How do you grip a surface where aromatic rings sit among charged side chains and exposed backbone? A binder has to cover the greasy parts while offering partners to the polar groups it cuts off from water. That is the problem for a nanobody at this site on a bacterial arylamine N-acetyltransferase.

Target sequence: MNNIQRQQYFKRLELSEVDKTYAGLKALQEQHMKKIPFENLDVVVGRDILLSPEYLFNKIVERKRGGYCFELNLLYASLLSSLGFKPKPVMGRVWLRNPKQMPPRNHLAHLLTLEEKTYLTDVGFGALAPRVPLDINSSQEIEDGDGIVRIINTAPNQYMVQRKVASQWENQYSFEDIEISHDDIQIANFFMSKSESSHFYQHRFIGIFTEDGRMGLFDNKLTKRIGINTVESSDVSTPEKWLSTLKNTFNMELDFSDNELSILFSINRG

Starting nanobody: QVQLQESGGGLVQPGGSLRLSCAASGTDSLSYNVGWYRQAPGKERELVASIMILFGTLYAESVEGRFTISRDNVKNTLYLQMNSLKPEDTAMYYCRDDTTKSWGQGTQVTVSS

Structure prediction before any mutation:
């Protein structure tokens, strides 16, 4: 990522360039989540999900789209590297649906070492991801604006991100601090975007963080969460309202063909 | 459309426990957005707990720390573990798939001595 591209990225984030510090990392992560949505719309319309840095920069920064976990976190890692951070990729397993069997490695995040501490940094989980980088060797309870979050060590080099919900800890995703390859990421990306057993093409998902919570658009249902317990929902029942919501609420532009728009709106059968 | 059937209700003493199940049937799986609701006589139906893909797990304040929602995607089943039950928890309990807007028929929970 060159200096011009970095300036465009910071403009997309509405953020001044930051120092290579924890405070700088925290500002990057939080602003990234507030300005760039999680969304799966290219998967829904059947586009290939390309992970080259040039393609991701064009999609997310220049065309003002979002992406899903691989897209968001790989582009974010490219920005971090251009600022002199040294992100290490880790793959994770999503536990949000309380699976009884081990879920696949279908999430990507990064570890960063700053001032002798190792932090998990993640802008692409798409659910209640931690709003701040978390020290992986501290089980400290952190209030992040969406509630209380922590990381626990479950075995050597194995970790679980948890949120406190109704006074109980709920698993969000696990990750392993082990060597992974680019091909490991590509296999997971193919599975999540193209496999018949993947759920990502069956529904439209768009999410963005706000100052005091988050907004989500799941198919035609717009939901606002403020803090831990306040949830408001409404229907966005027409394509025109749905498309304007992406621009006005989710800070994104969209340029689908008529055929792609037909696909996009045909999946909402209920 | 998903078709939903609740089970596990019954009569229980205060302080007791029940586990509700909501089995989804047909060719459809439970969606990412599912929840448990309840309706006491003469009151409006209220959310008890939900699992939402973009917002995680949510609980009503009245059940916080006592109830736990969970799901088993292999069995296509939503659960509500209810502990430390109170007379105020007496209601008809319904599961809902918020995406398909499908409701179950309900299962009665009665907490009385």
């Amino acid at each position: 990522m060159n200096n011009i591209q970095r300036q465009q990225y910071f403009k997309r984030l509405e953020l001044s360039e930051v120092d290579k510090t924890y405070a700088g990392l925290k500002a990057l992560q939080e602003q990234h989540m507030k300005k760039i949505p999680f969304e799966n719309l290219d998967v829904v319309v059947g586009r290939d999900i390309l992970l080259s840095p040039e393609y991701l920069f064009n999609k997310i920064v220049e065309r003002k789209r979002g992406g899903y976990c691989f897209e968001l976190n790989l582009l974010y890692a490219s920005l971090l590297s251009s600022l002199g951070f040294k992100p290490k990729p880790v793959m994770g397993r999503v536990w949000l649906r309380n699976p009884k069997q081990m879920p696949p490695r279908n999430h990507l995040a990064h570890l960063l070492t700053l001032e002798e501490k190792t932090y998990l940094t993640d802008v692409g989980f798409g659910a209640l991801a931690p709003r701040v980088p978390l020290d992986i060797n501290s089980s400290q309870e952190i209030e992040d604006g969406d509630g209380i979050v922590r990381i626990i060590n479950t075995a050597p080099n194995q970790y679980m991100v948890q949120r406190k919900v109704a006074s109980q800890w709920e698993n969000q995703y696990s990750f392993e601090d082990i060597e992974i390859s680019h091909d490991d990421i590509q296999i997971a990306n193919f599975f999540m975007s193209k496999s018949e057993s993947s759920h990502f093409y069956q529904h439209r998902f768009i999410g963005i963080f706000t100052e005091d919570g988050r907004m989500g658009l799941f198919d035609n249902k717009l939901t606002k969460r403020i803090g831990i317990n306040t949830v408001e929902s409404s229907d966005v029942s027409t394509p025109e309202k749905w498309l304007s919501t992406l621009k006005n609420t989710f800070n994104m532009e969209l340029d689908f063909s008529d055929n792609e728009l037909s696909i996009l709106f045909s999946i909402n059968r209920g | 459309q998903v078709q939903l059937q609740e089970s596990g209700g019954g009569l229980v003493q205060p302080g007791g426990s029940l586990r509700l199940s909501c089995a989804a049937s047909g060719t459809d799986s439970l969606s990412y957005n599912v929840g448990w609701y309840r309706q006491a006589p003469g009151k409006e139906r209220e959310l008890v707990a939900s699992i939402m893909i973009l917002f995680g797990t949510l609980y009503a304040e009245s059940v916080e720390g006592r109830f736990t929602i969970s799901r088993d995607n292999v069995k296509n089943t939503l659960y509500l573990q209810m502990n430390s039950l109170k007379p105020e928890d007496t209601a008809m309990y319904y599961c809902r798939d918020d995406t398909t807007k499908s409701w179950g028929q309900g299962t009665q929970v009665t907490v009385s001595s």

All structures and binding outcomes here are computed predictions rather than measurements. Numbering runs sequentially along each chain, not by an antibody scheme. Every edit is made to the nanobody, whose binding loops are CDR1, CDR2 and CDR3, and each design builds on the best design so far.

The first design combines N33S, T57L and D98G. Asn33 in CDR1 touches target Phe218, Thr57 in CDR2 meets target Val165 and hydrogen-bonds to Glu170, and Asp98 in CDR3 grazes target Lys221. Does this version improve predicted binding?

Result: No, predicted binding declines, and the edits are dropped. No reliable pose emerges. Leucine cannot make threonine's side-chain hydrogen bond, but any of the edits could be responsible.

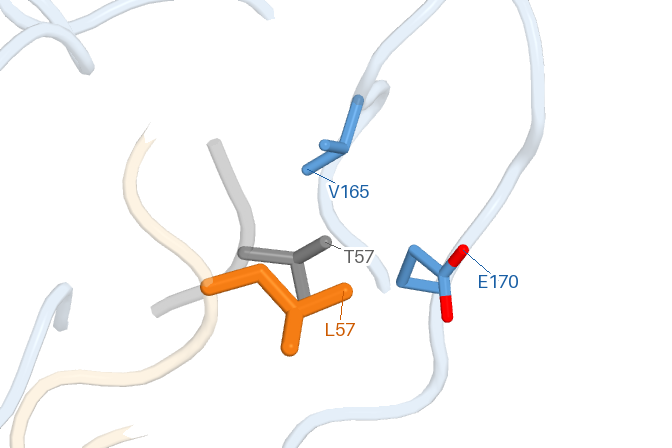
T57L beside target Val165 and Glu170, with the old side chain gray, the new one orange and target residues blue. The close-ups each come from a single predicted structure, whose polar contacts are dashed; the text counts only contacts that most of the models share.

L54R changes a CDR2 leucine that rests on target Gly216 and makes a backbone hydrogen bond to target Arg214. Might this variant be expected to bind more poorly?

Result: Yes, poorer binding is expected, so leucine stays. The pose is uncertain, leaving no contacts to explain why.

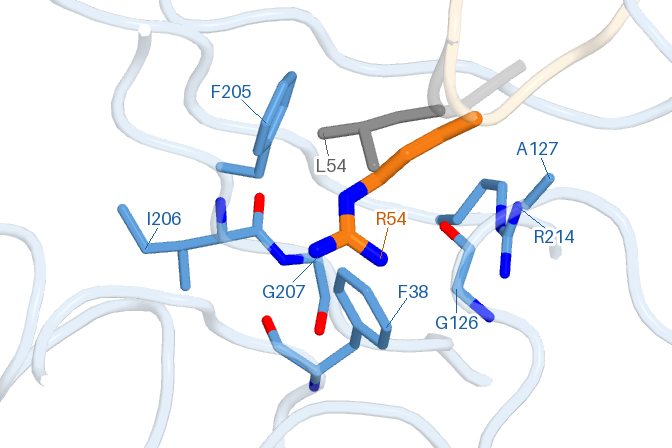
L54R overlaid on the earlier pose, near target Phe38, Gly126, Phe205 and Arg214.

Y32H changes a CDR1 tyrosine that lies against target Arg97, His203, Phe205 and Phe218 and hydrogen-bonds to the backbone of target His199. Does the binder attach better afterward?

Result: No, it is predicted to attach less well, and the edit is discarded. Histidine may fall short of tyrosine's reach, though no dependable pose confirms this.

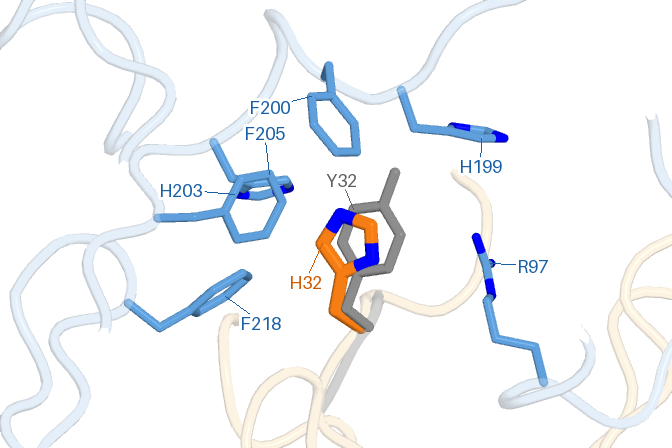
Y32H overlaid on the earlier pose, among target Arg97, His199, His203 and Phe218.

F55E and Y59R put charges into CDR2. Phe55 covers target Arg214, Met215, Gly216, Thr223 and Arg225, while Tyr59 touches target Val165 and Ala166. Does the pair improve on the best design so far?

Result: No, computed binding declines, and neither edit is kept. The placement is unresolved. Glutamate near arginines sounds attractive, but this patch may prefer nonpolar cover, and Y59R could also contribute.

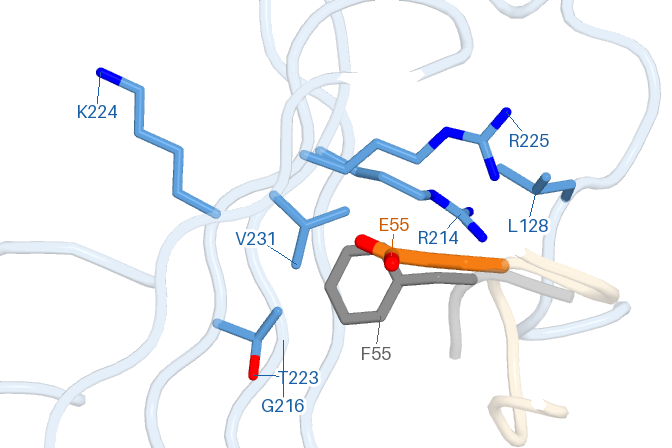
F55E overlaid on the earlier pose, near target Arg214, Gly216, Thr223 and Arg225.

Y32V, F55R and L58F come together. Tyr32 and Phe55 have the contacts just described, and Leu58 leans on target Arg225 and Val231. Should we expect weaker binding?

Result: Yes, weaker binding is expected, so the starting design stands. Removing the rings at binder positions 32 and 55 may cost packing, but there is no trustworthy pose to check.

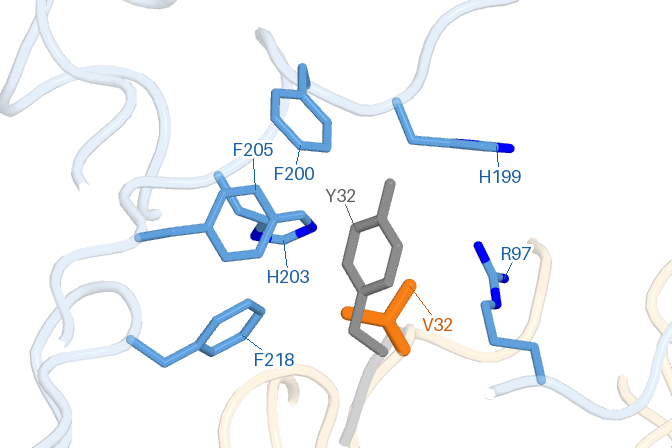
Y32V overlaid on the earlier pose, among target Arg97, His203, Phe205 and Phe218.

T99E replaces a CDR3 threonine that touches target Phe218. Does the binder attach better than before?

Result: Yes, it is predicted to attach better, and T99E is carried forward. Glu99 keeps target Phe218 and reaches His203. Nearby, binder Asp98 gains a salt bridge with target Lys221, while binder Arg96 no longer sits close to that lysine. The benefit probably comes partly from this improved charge pairing.

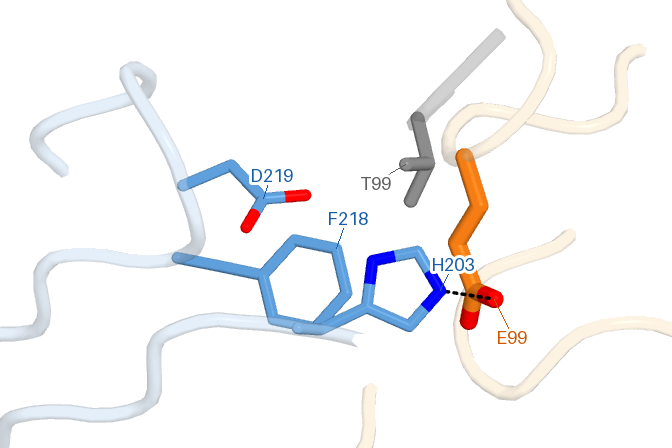
T99E with target His203, Phe218 and Asp219.

F55E, L58W and Y59K rework CDR2. Phe55 lies across the target strands bearing Arg214 and Arg225, Leu58 touches target Arg225 and Val231, and Tyr59 meets target Val165 and Ala166. Is binding improved over the best design so far?

Result: No, predicted binding declines sharply, and all three are dropped. With no settled pose, trading aromatic packing for charges is only a plausible cause, as is tryptophan's bulk.

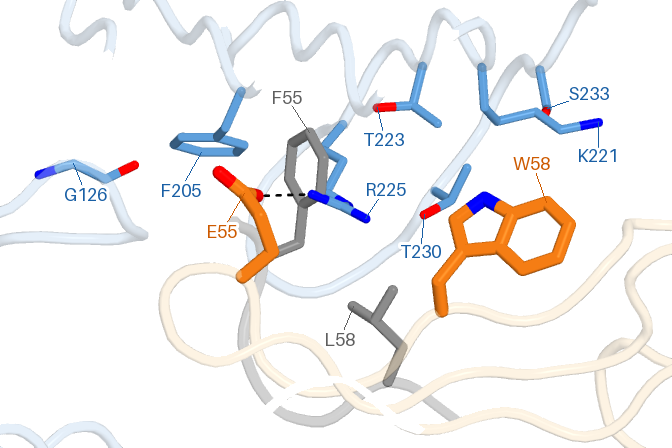
F55E and L58W with target residues including Phe205, Thr223, Arg225 and Ser233.

L58P and E99Y alter separate loops. Leu58 sits against target Arg225 and Val231, and Glu99 against target His203 and Phe218. Might this variant bind more poorly?

Result: Yes, much poorer binding is expected, and it is set aside. Its pose is unclear. Proline may distort the CDR2 backbone, or tyrosine may undo the charge arrangement that came with Glu99.

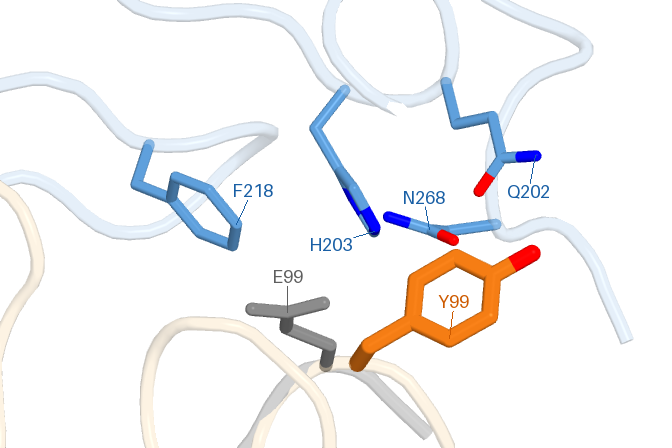
E99Y overlaid on the earlier pose, near target Gln202, His203 and Phe218.

M52E and F55M both fall in CDR2. Met52 only brushes target Thr223, while Phe55 covers target Arg214, Gly216, Thr223 and Arg225. Does the binder attach better after these edits?

Result: Yes, it is predicted to attach far better, and both are kept. Glu52 forms a salt bridge with target Lys221 and a hydrogen bond to Thr223. Met55 retains the ring's contacts and adds target Met215. The pose also shifts, bringing binder Leu47 onto target Val231 and separating binder Arg71 from the like-charged target Arg97. A well-partnered acid and a flexible nonpolar side chain may both help, but their shares cannot be separated.

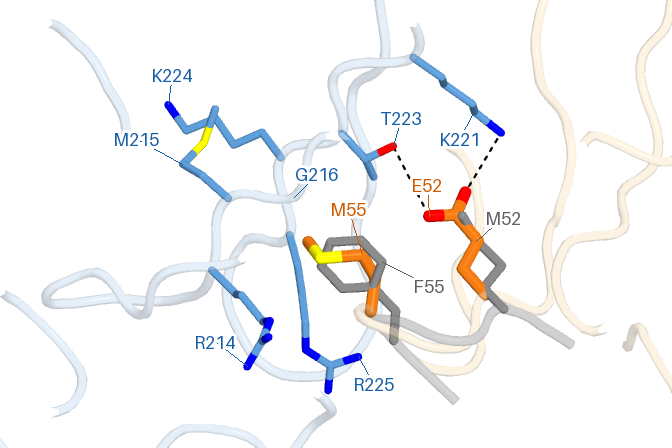
F55M and M52E with target Arg214, Met215, Lys221, Thr223 and Arg225.

N33F and D98I swap polar side chains for hydrophobic ones. Both old residues touch target Phe218, and Asp98 also forms a salt bridge with target Lys221. Does this version improve binding?

Result: No, modelled binding falls steeply, so neither is retained. No pose is convincing, but isoleucine cannot keep the salt bridge, and phenylalanine may crowd the interface.

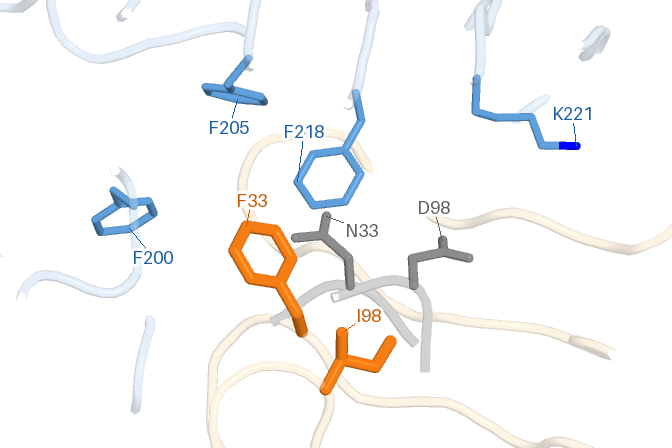
N33F and D98I with target Phe200, Phe205, Phe218 and Lys221.

L54R is now paired with D98E. Leu54 currently touches target Gly126, Phe205 and Ile206, while Asp98 engages target Phe218 and Lys221. Would poorer binding be expected?

Result: Yes, far poorer binding is expected, and the best design so far is unchanged. The binder cannot be placed reliably, so contacts offer no explanation.

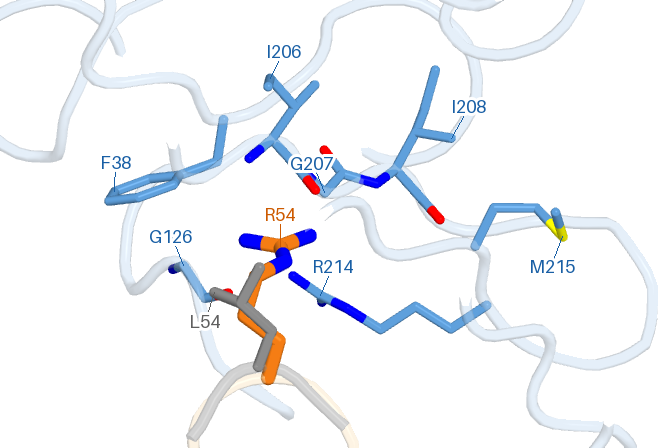
L54R overlaid on the earlier pose, near target Phe38, Gly126, Ile206 and Arg214.

Another design combines L54R, T57Y and D98E. Leu54 and Asp98 start from those same contacts, while Thr57 now only skims target Val165, Arg225, Ile228 and Asn229. Does this binder attach better than the best design so far?

Result: Yes, it is predicted to attach better, and all three edits go forward. Arg54 nestles among target Phe38, Ala127, Phe200 and Phe205 and hydrogen-bonds to the backbone of target Gly126. Tyr57 rests on target Val165 and hydrogen-bonds to Glu170, while Glu98 keeps the salt bridge to target Lys221.

Only T57Y separates this design from the previous one, so it makes the difference in this combination. Tyrosine's reach may steady CDR2 in a position where aromatic rings and a backbone carbonyl can accommodate arginine's charge.

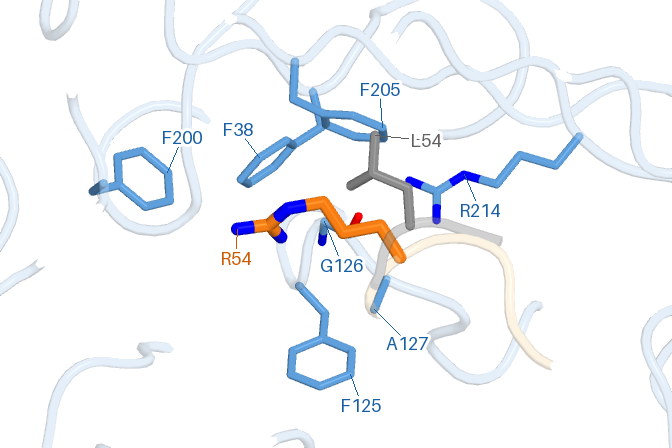
L54R among target Phe38, Gly126, Ala127, Phe200 and Phe205.

Y32E and Y57A each replace a tyrosine. Tyr32 now touches target Arg97, and Tyr57 engages target Val165 and Glu170. Is binding improved?

Result: No, predicted binding declines greatly, and both tyrosines stay. The pose is in doubt. Alanine lacks the reach and hydroxyl of Tyr57, a likely cost, although Y32E may share the blame.

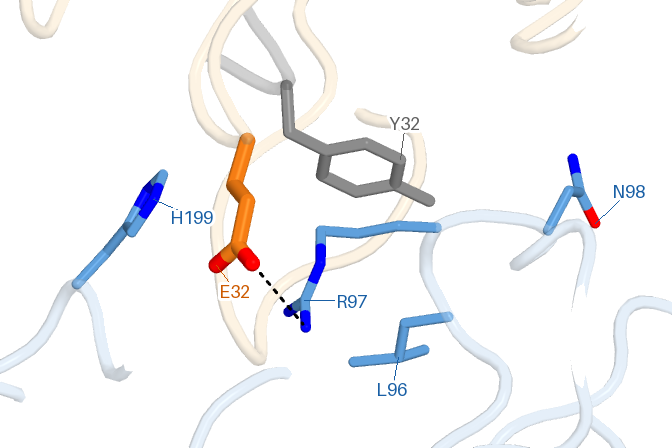
Y32E with target Leu96, Arg97, Asn98 and His199.

R54F replaces the arginine that sits among target Phe38, Phe200 and Phe205 and hydrogen-bonds to target Gly126. Might this variant bind more poorly?

Result: Yes, poorer binding is expected, so arginine stays. Phe54 still touches target Gly126 and Ala127 and keeps the backbone bond to Arg214, but it trades arginine's aromatic neighbors for target Gly207, Ile208 and Phe209. The Gly126 hydrogen bond disappears, and binder Ile53 loses target Leu96 and Arg97. These losses seem to outweigh the new packing.

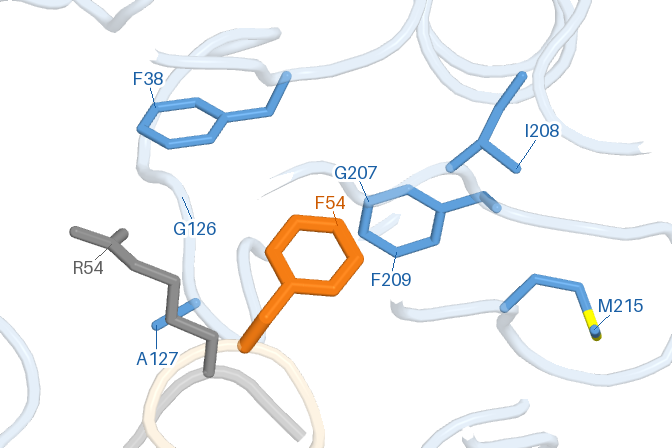
R54F with target Phe38, Gly126, Ala127, Ile208 and Phe209.

The best design overall carries M52E, L54R, F55M, T57Y, D98E and T99E. It is predicted to bind far better than the starting nanobody, with a confidently modelled interface.

Final sequence: QVQLQESGGGLVQPGGSLRLSCAASGTDSLSYNVGWYRQAPGKERELVASIEIRMGYLYAESVEGRFTISRDNVKNTLYLQMNSLKPEDTAMYYCRDEETKSWGQGTQVTVSS

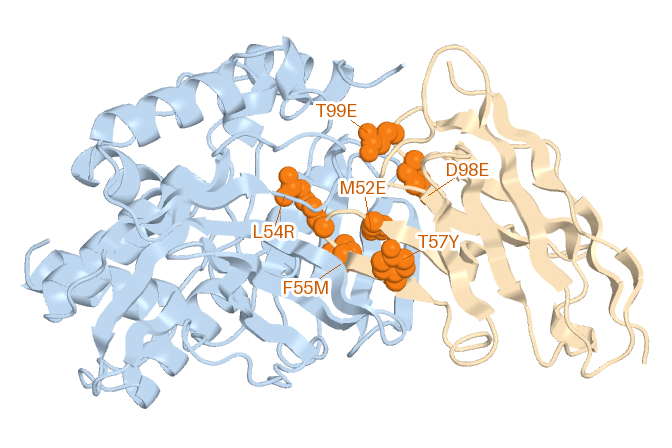
The final complex, with the target pale blue, the binder pale orange and side chains that differ from the start as orange spheres.

What does this target want from a binder? The predictions favor an interface carried mainly by CDR2. They favor a flexible nonpolar methionine at binder position 55, a tyrosine at 57 reaching target Glu170, and, when that tyrosine is present, an arginine at 54 in the target's aromatic pocket. Binder Leu58 adds packing, and binder Tyr59 pairs its backbone with target Asn229 and Val231. Acids are favored at binder positions 52 and 98, facing target Lys221, and at 99, beside target Phe218.

The predictions disfavor histidine at binder position 32 and phenylalanine in place of Arg54. They also argue against charges at 55 and 59, aromatics or proline at 58, and losing the CDR3 acids or Tyr57, though those warnings come only from combined edits.